Student: The target is an alkyl hydroperoxide reductase subunit C/thiol specific antioxidant domain-containing protein from ecological metagenomes.

Target sequence: MILYVNEGAGCGSCTQQMALIEQEPGFAAAGITVLPIVMNTAAQIQPDLDRFGVTTPYLLDDGTVSKAYDTLDKGMHPGLPGHGFVLIDADGNQVWEGNYPSMWLDPAELLNEATSRL

Starting minibinder: DLLMELKKILKEIAEEYSDEYSFKDDNYTLETKKYKSIKQFRIIHKDGYSIFIMGFEKKNGDLDPYVESPSVRVVEVPLEDIREFVKNLINQ

Modelled complex:
Amino acid sequence: MILYVNEGAGCGSCTQQMALIEQEPGFAAAGITVLPIVMNTAAQIQPDLDRFGVTTPYLLDDGTVSKAYDTLDKGMHPGLPGHGFVLIDADGNQVWEGNYPSMWLDPAELLNEATSRL
Amino acid sequence: DLLMELKKILKEIAEEYSDEYSFKDDNYTLETKKYKSIKQFRIIHKDGYSIFIMGFEKKNGDLDPYVESPSVRVVEVPLEDIREFVKNLINQ
């Protein structure tokens, strides 16, 4: 499983990132679930999801998940998660973490990080 | 087509500011219910941050460009305004 923790509403690159991950067939073929996580209400994020055609359900974090995985303050805005990915194996262990201040990661590169470790 | 015109404008901007910026075509084609394609281009500063330009091509061939940067939340910018808008982001 990959946790994708991002800045959410107003970050178009963050939402485009999930749209491209959603359409990357390699994740499903490898049995890898990508869970997008944002610190927004549904009303705040839904317009962005609609704009980019994202259909994957988002986890709406109150900060608990972002704090637990140490993602806060690593992006453009204080108090928000950066552009981060956490890889969790079948035993529930974190086996990799990536944080991308550039606000972009090639989906094929993400897939390679995951498949090389699972 | 309008996406190729957008790409040309962005490459010219990146060339004009080549001491600090480069152009990247992320080479993705995203199709949605509304859009024939959504293309992503970046103008990347040597420090790693990017200006994102996303071309939303409608089924009829019309283009709705969107721009995002560290200082600007995603906003629609008409194609005729893209050059000045992006250059202003670079020069601020």
């Amino acid at each position: 499983m990959i946790l994708y923790v991002n800045e959410g509403a107003g970050c178009g690159s963050c939402t485009q990132q999930m749209a491209l991950i959603e359409q990357e067939p390699g994740f499903a073929a490898a049995g890898i679930t990508v869970l997008p996580i944002v610190m927004n209400t549904a009303a705040q994020i839904q317009p962005d999801l609609d704009r980019f055609g994202v259909t994957t359900p988002y986890l709406l974090d109150d900060g608990t998940v972002s704090k637990a995985y140490d993602t806060l303050d690593k992006g453009m805005h204080p108090g928000l998660p950066g552009h981060g990915f956490v890889l969790i194996d079948a035993d529930g262990n974190q086996v990799w973490e990536g944080n991308y201040p550039s606000m972009w990661l090639d989906p094929a590169e993400l897939l390679n990080e995951a498949t090389s470790r699972l | 087509d309008l996406l190729m015109e957008l790409k040309k404008i962005l490459k010219e901007i990146a060339e004009e500011y080549s001491d600090e910026y480069s152009f990247k075509d992320d080479n993705y084609t995203l199709e949605t219910k509304k859009y024939k394609s959504i293309k992503q281009f970046r103008i990347i500063h040597k420090d790693g941050y990017s200006i994102f330009i996303m071309g939303f091509e409608k089924k009829n061939g019309d283009l709705d460009p969107y721009v995002e940067s560290p200082s600007v939340r995603v906003v629609e910018v008409p194609l005729e305004d893209i050059r000045e808008f992006v250059k202003n982001l670079i020069n601020q």

Tutor: All structures and binding outcomes here are computed, and none comes from an assay.

Student: With Y28L/L30Q/F52Q, is the first candidate predicted to bind more strongly or more weakly?

Tutor: More weakly. In the starting design, Tyr28 touches the target's Leu20, Trp104 and Pro107 and hydrogen-bonds to Asp106. Binder Leu30 meets target Leu20 and Gln23, while binder Phe52 covers target Ser13, Met103 and Trp104. The candidate has no reliable pose, perhaps because it gives up so much nonpolar surface. The starting design remains the template for further mutations.

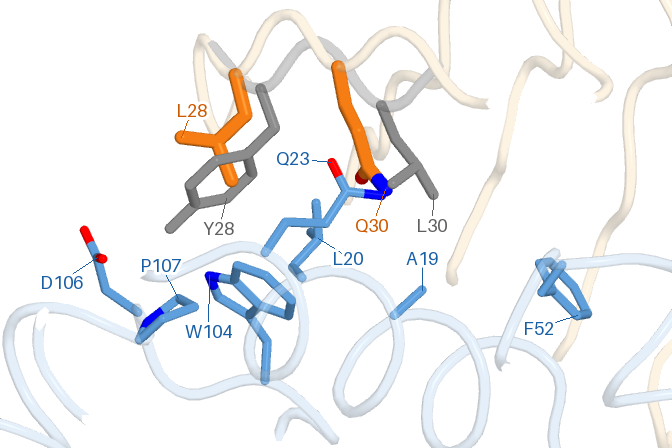
L30Q and Y28L near target Leu20, Gln23 and Trp104, with old side chains gray, new ones orange and target residues blue. Each close-up shows one of several predicted models, with close polar atoms joined by dashes; the text goes by what most predictions agree on, which may be fewer bonds.

Student: Is the E68D candidate a poorer predicted binder than the template?

Tutor: Yes, poorer. Binder Glu68 hydrogen-bonds to the backbone of target Gly12 and Ser13, and to the serine side chain. Aspartate keeps the charge but may fall short of these partners, though its placement is uncertain.

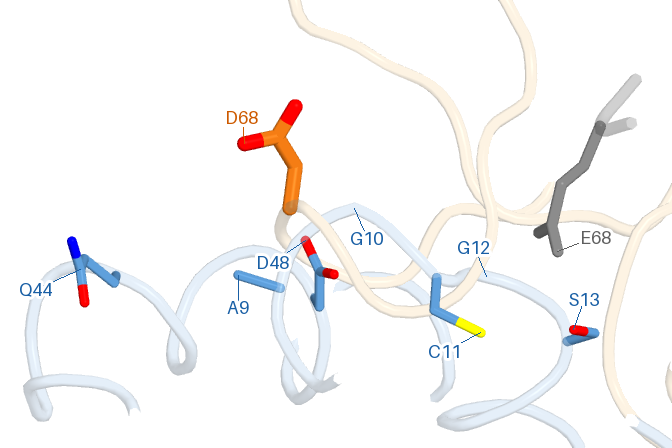
E68D laid onto the template's pose, near target Cys11, Gly12 and Ser13.

Student: Would L30Y hurt how the binder sticks?

Tutor: No, it should help greatly. Tyrosine keeps leucine's contacts with target Leu20 and Gln23, adds Ala19 and Gln16, and hydrogen-bonds to Gln16 and the target's Phe52 backbone. A broad ring with a polar tip seems to suit this mixed surface. This becomes the template.

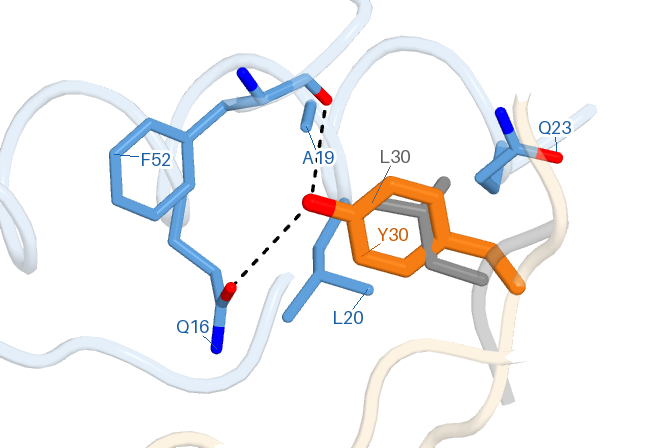
L30Y beside target Gln16, Ala19, Leu20, Gln23 and Phe52.

Student: R42F/P70R/R73L: keep or toss?

Tutor: Toss; predicted binding is far worse. In the template, Arg42 touches target Trp104, Pro70 touches Met76, and Arg73 hydrogen-bonds to the Ala9 backbone. Leucine's side chain cannot make that bond, but with three mutations and no dependable pose, the cause stays open.

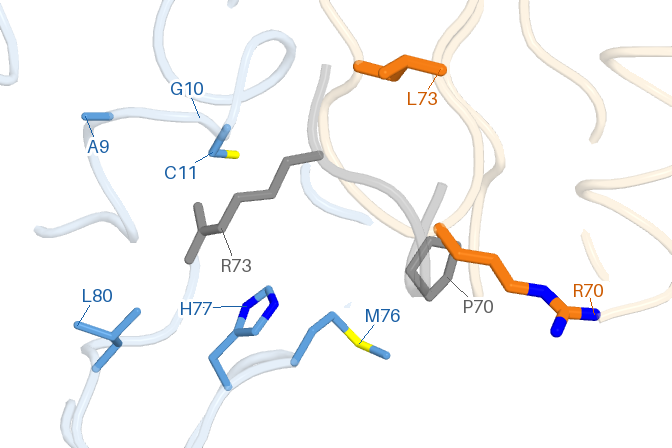
R73L and P70R laid onto the template's pose, near target Ala9, Met76 and His77.

Student: Would you expect Y28M/R42E/F52S to give a stronger or weaker binder?

Tutor: Much weaker, with no trustworthy pose. All three original binder residues touch target Trp104, so stripping two aromatic rings and an arginine from around it is a plausible cause.

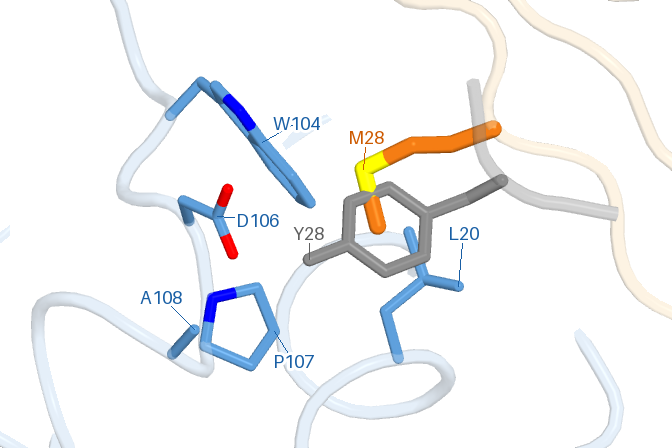
Y28M near target Leu20, Trp104, Asp106 and Pro107.

Student: Does Y30F/F56D/V74D make a poorer binder in the predictions?

Tutor: Yes. Both aspartates form salt bridges with target Arg51, but binder position 56 stops packing against target Phe52, and Phe30 lacks tyrosine's two hydrogen bonds. The losses apparently outweigh the new charge pairs, though no mutation is isolated.

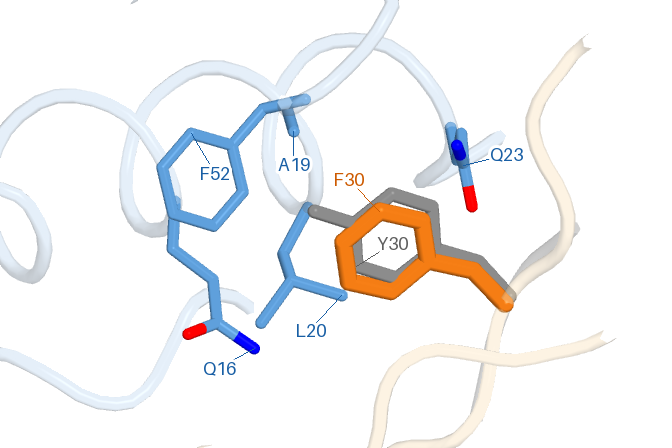
Y30F beside target Gln16, Leu20 and Phe52.

Student: Is M54F expected to hurt binding?

Tutor: No, it should help. Binder Met54 lies against target Gly12, Gln16 and Phe52. Phenylalanine keeps these and adds Ser13, probably filling the space better, while binder Tyr28 gains a hydrogen bond to target Trp104. It is the new template.

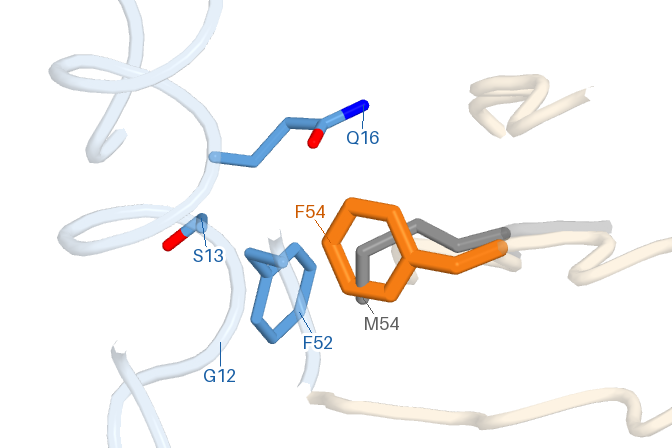
M54F among target Gly12, Ser13, Gln16 and Phe52.

Student: Keep or toss E68Q?

Tutor: Either; predicted binding is about the same, so the template stays. Glutamine packs less extensively but preserves the hydrogen bonds to target Gly12 and Ser13. Given the aspartate result, reach appears to matter more than charge.

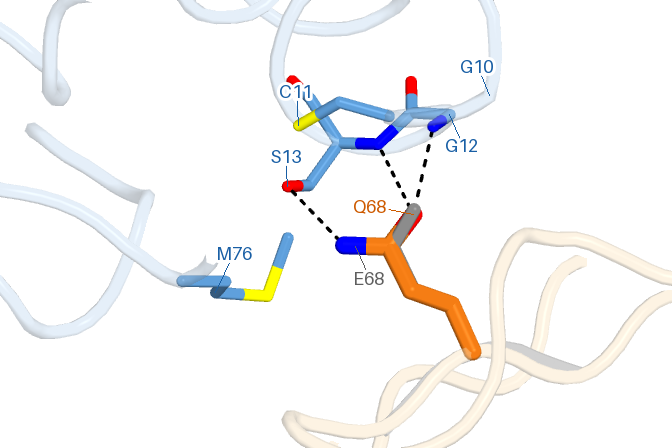
E68Q near target Cys11, Gly12 and Ser13.

Student: Does Y30I come out stronger or weaker?

Tutor: Far weaker in the prediction, with no settled pose. Isoleucine lacks the ring and hydroxyl with which binder Tyr30 spans the target's helix from Gln16 to Gln23, so nonpolar character alone seems insufficient.

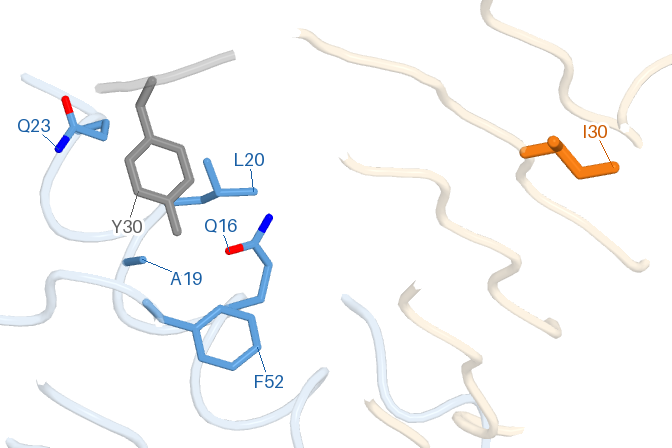
Y30I laid onto the template's pose, near target Gln16, Leu20 and Gln23.

Student: Is the S22T candidate a poorer binder?

Tutor: No, it is predicted to be equivalent. Neither serine nor threonine at this position in the binder's first strand makes lasting contact with the target. The template is unchanged.

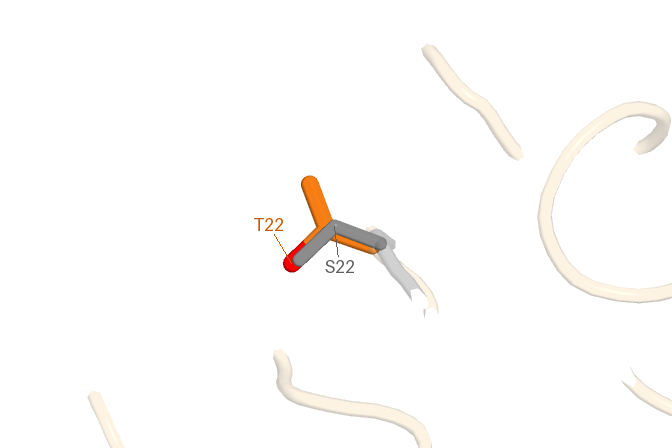
S22T, with no target residue close enough to be drawn.

Student: Would E68G hurt?

Tutor: Yes, it is predicted to. Glycine has no side chain, so the binder loses its hydrogen bonds to target Gly12 and Ser13 and its contact with Cys11. That supports a need for a long polar group here.

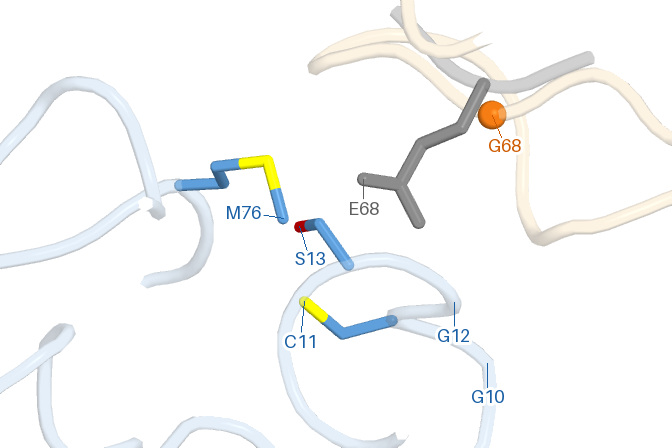
E68G near target Cys11, Gly12 and Ser13.

Student: And F56E, keep or toss?

Tutor: Toss; computed binding worsens sharply. Binder Phe56 rests on target Arg51 and Phe52. Glutamate touches only the arginine, without a salt bridge, and binder Tyr66 loses its hydrogen bond to that residue. As the earlier aspartate suggests, this site seems to favor a ring over an acid.

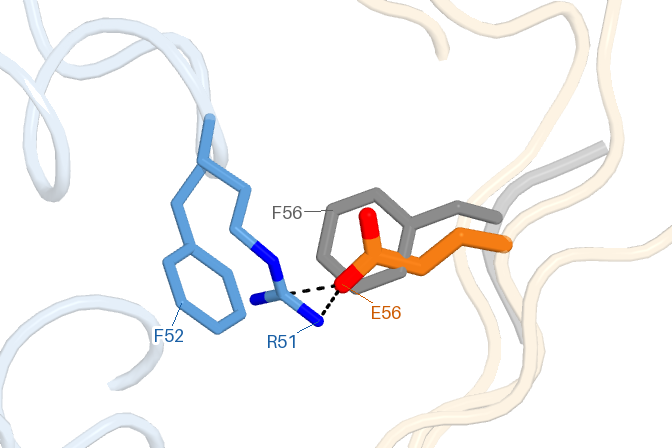
F56E beside target Arg51 and Phe52.

Student: With Q40I, would you predict a stronger or weaker binder?

Tutor: Much weaker. Isoleucine keeps glutamine's contact with target Trp104 and adds Gln16, yet hydrogen bonds from binder Tyr28 to Trp104 and binder Tyr66 to target Arg51 disappear. Its branched shape may fit awkwardly, but the contacts don't fully explain the drop.

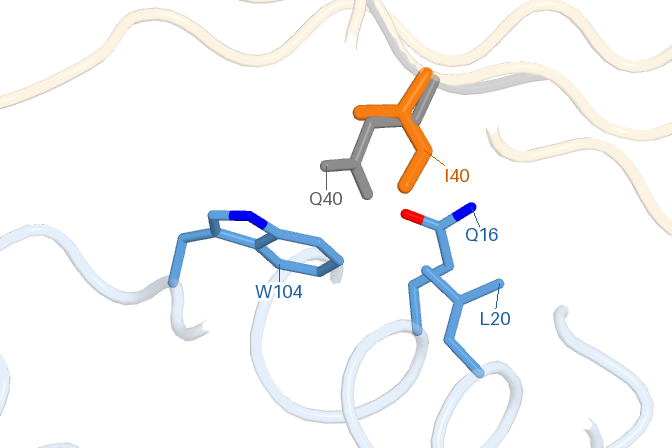
Q40I near target Gln16, Leu20 and Trp104.

Student: Is R42E modelled as poorer than the template?

Tutor: Yes, far poorer. Either binder side chain only grazes target Trp104, so direct contact explains little. The same two tyrosine hydrogen bonds vanish, suggesting that charge reversal unsettles the wider interface.

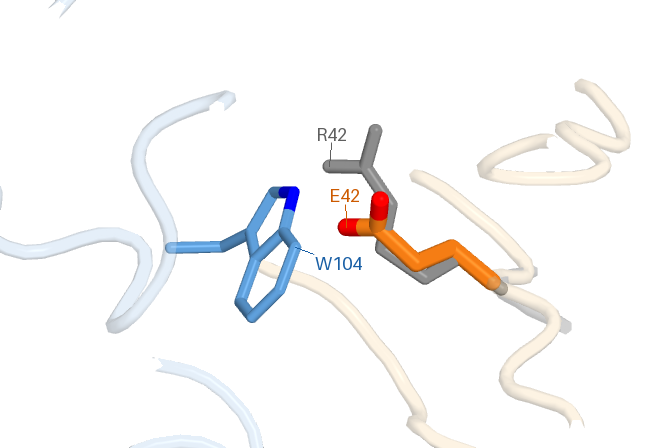
R42E beside target Trp104.

Student: Would Q40M/E68Q/V74D hurt binding?

Tutor: No, it is expected to help. Binder Met40 touches target Gln16 as well as Trp104, and Gln68 preserves glutamate's hydrogen bonds. Asp74 keeps valine's contacts with target Gly10 and Gly12 and adds a salt bridge to Arg51. The gain comes although binder Tyr28 lets go of Trp104 and Tyr30 loses its bond to Gln16. E68Q alone is neutral, which points toward the other two without separating them. All three enter the template.

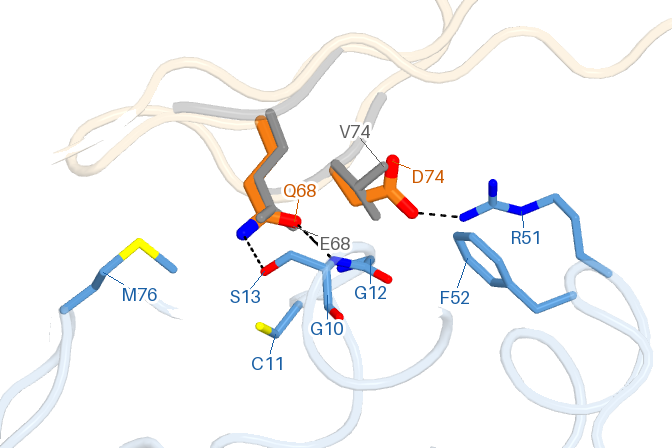
E68Q and V74D near target Gly10, Gly12, Ser13 and Arg51.

Student: Y30S/M40Y/R73H: keep or toss?

Tutor: Toss; predicted binding falls steeply. Binder Ser30 merely brushes target Gln23, abandoning the surface that tyrosine covers. His73 holds target His77 but loses Ala9 and Gly10. Tyr40 adds target Leu20, evidently without making up the difference.

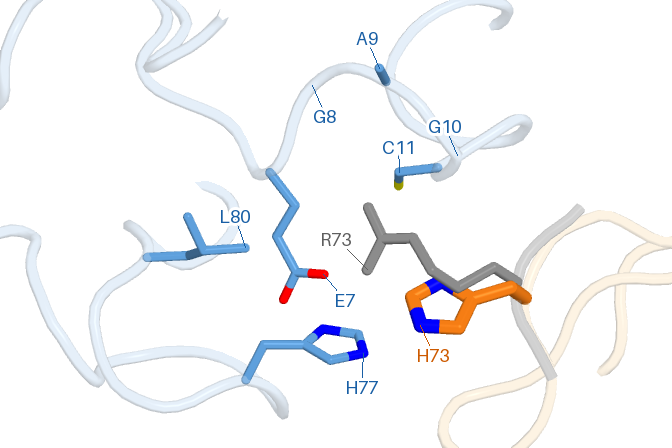
R73H near target Ala9, Gly10 and His77.

Student: Is Y30F/T32Q/S50L expected to bind more strongly or more weakly?

Tutor: Far more weakly, and its pose is unresolved. Binder Tyr30 loses the hydroxyl that bonds to the target's Phe52 backbone. Thr32 and Ser50 only skim the target, near Gly53 and Ser102 respectively, and larger replacements might crowd it. The effects can't be separated.

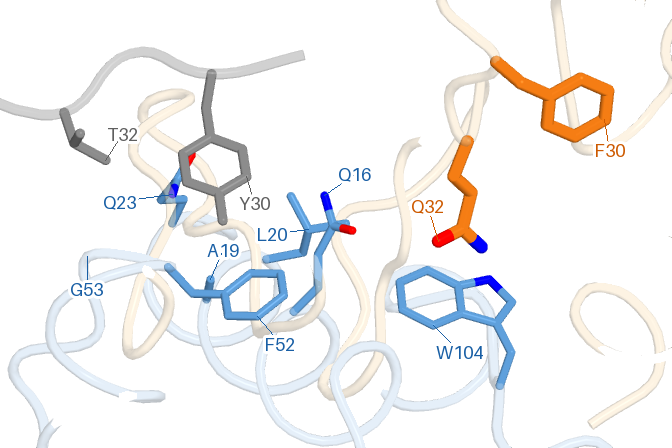
Y30F and T32Q laid onto the template's pose, near target Gln16, Phe52 and Gly53.

Student: Is the Y28R candidate a poorer binder?

Tutor: No, an equivalent one in the predictions. Arginine keeps target Leu20, loses Pro107 and replaces tyrosine's hydrogen bond to Asp106 with a salt bridge, apparently an even trade. The template keeps Tyr28.

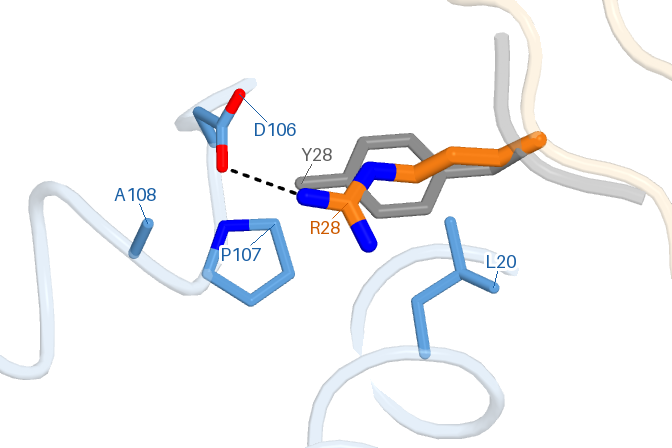
Y28R near target Leu20, Asp106 and Pro107.

Student: Which design is best overall?

Tutor: The one carrying L30Y/Q40M/M54F/E68Q/V74D. It has a confidently modelled interface and far better predicted binding than the start.

Final sequence: DLLMELKKILKEIAEEYSDEYSFKDDNYTYETKKYKSIKMFRIIHKDGYSIFIFGFEKKNGDLDPYVQSPSVRDVEVPLEDIREFVKNLINQ

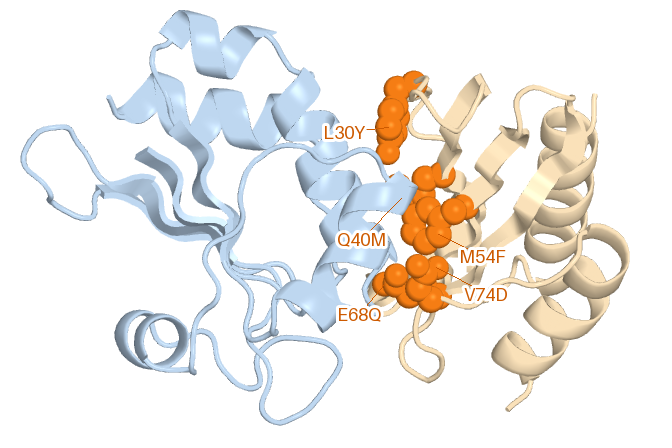
The whole final complex, with the target pale blue, the binder pale orange and side chains that differ from the start as orange spheres.

Student: What does this target want from a binder?

Tutor: The predictions favor aromatic packing edged by polar contacts. On the binder, that means tyrosine at 30 along the target's Gln16 to Gln23 helix, and phenylalanines at 54 and 56 against target Phe52. Position 68 needs the reach of glutamate or glutamine to bond with target Gly12 and Ser13, while 28 accepts tyrosine or arginine facing target Asp106.

The favored design also has Met40, Arg42 and Phe52 around target Trp104, Arg73 at the target's Ala9 backbone, and Asp74 paired with target Arg51. Apart from Arg42, the evidence for these comes only from combined mutations.

The predictions disfavor shrinking binder position 30 or 68, isoleucine at 40, and glutamate at 42 or 56. They also warn against trading ring packing and hydrogen bonds for salt bridges without checking the whole interface.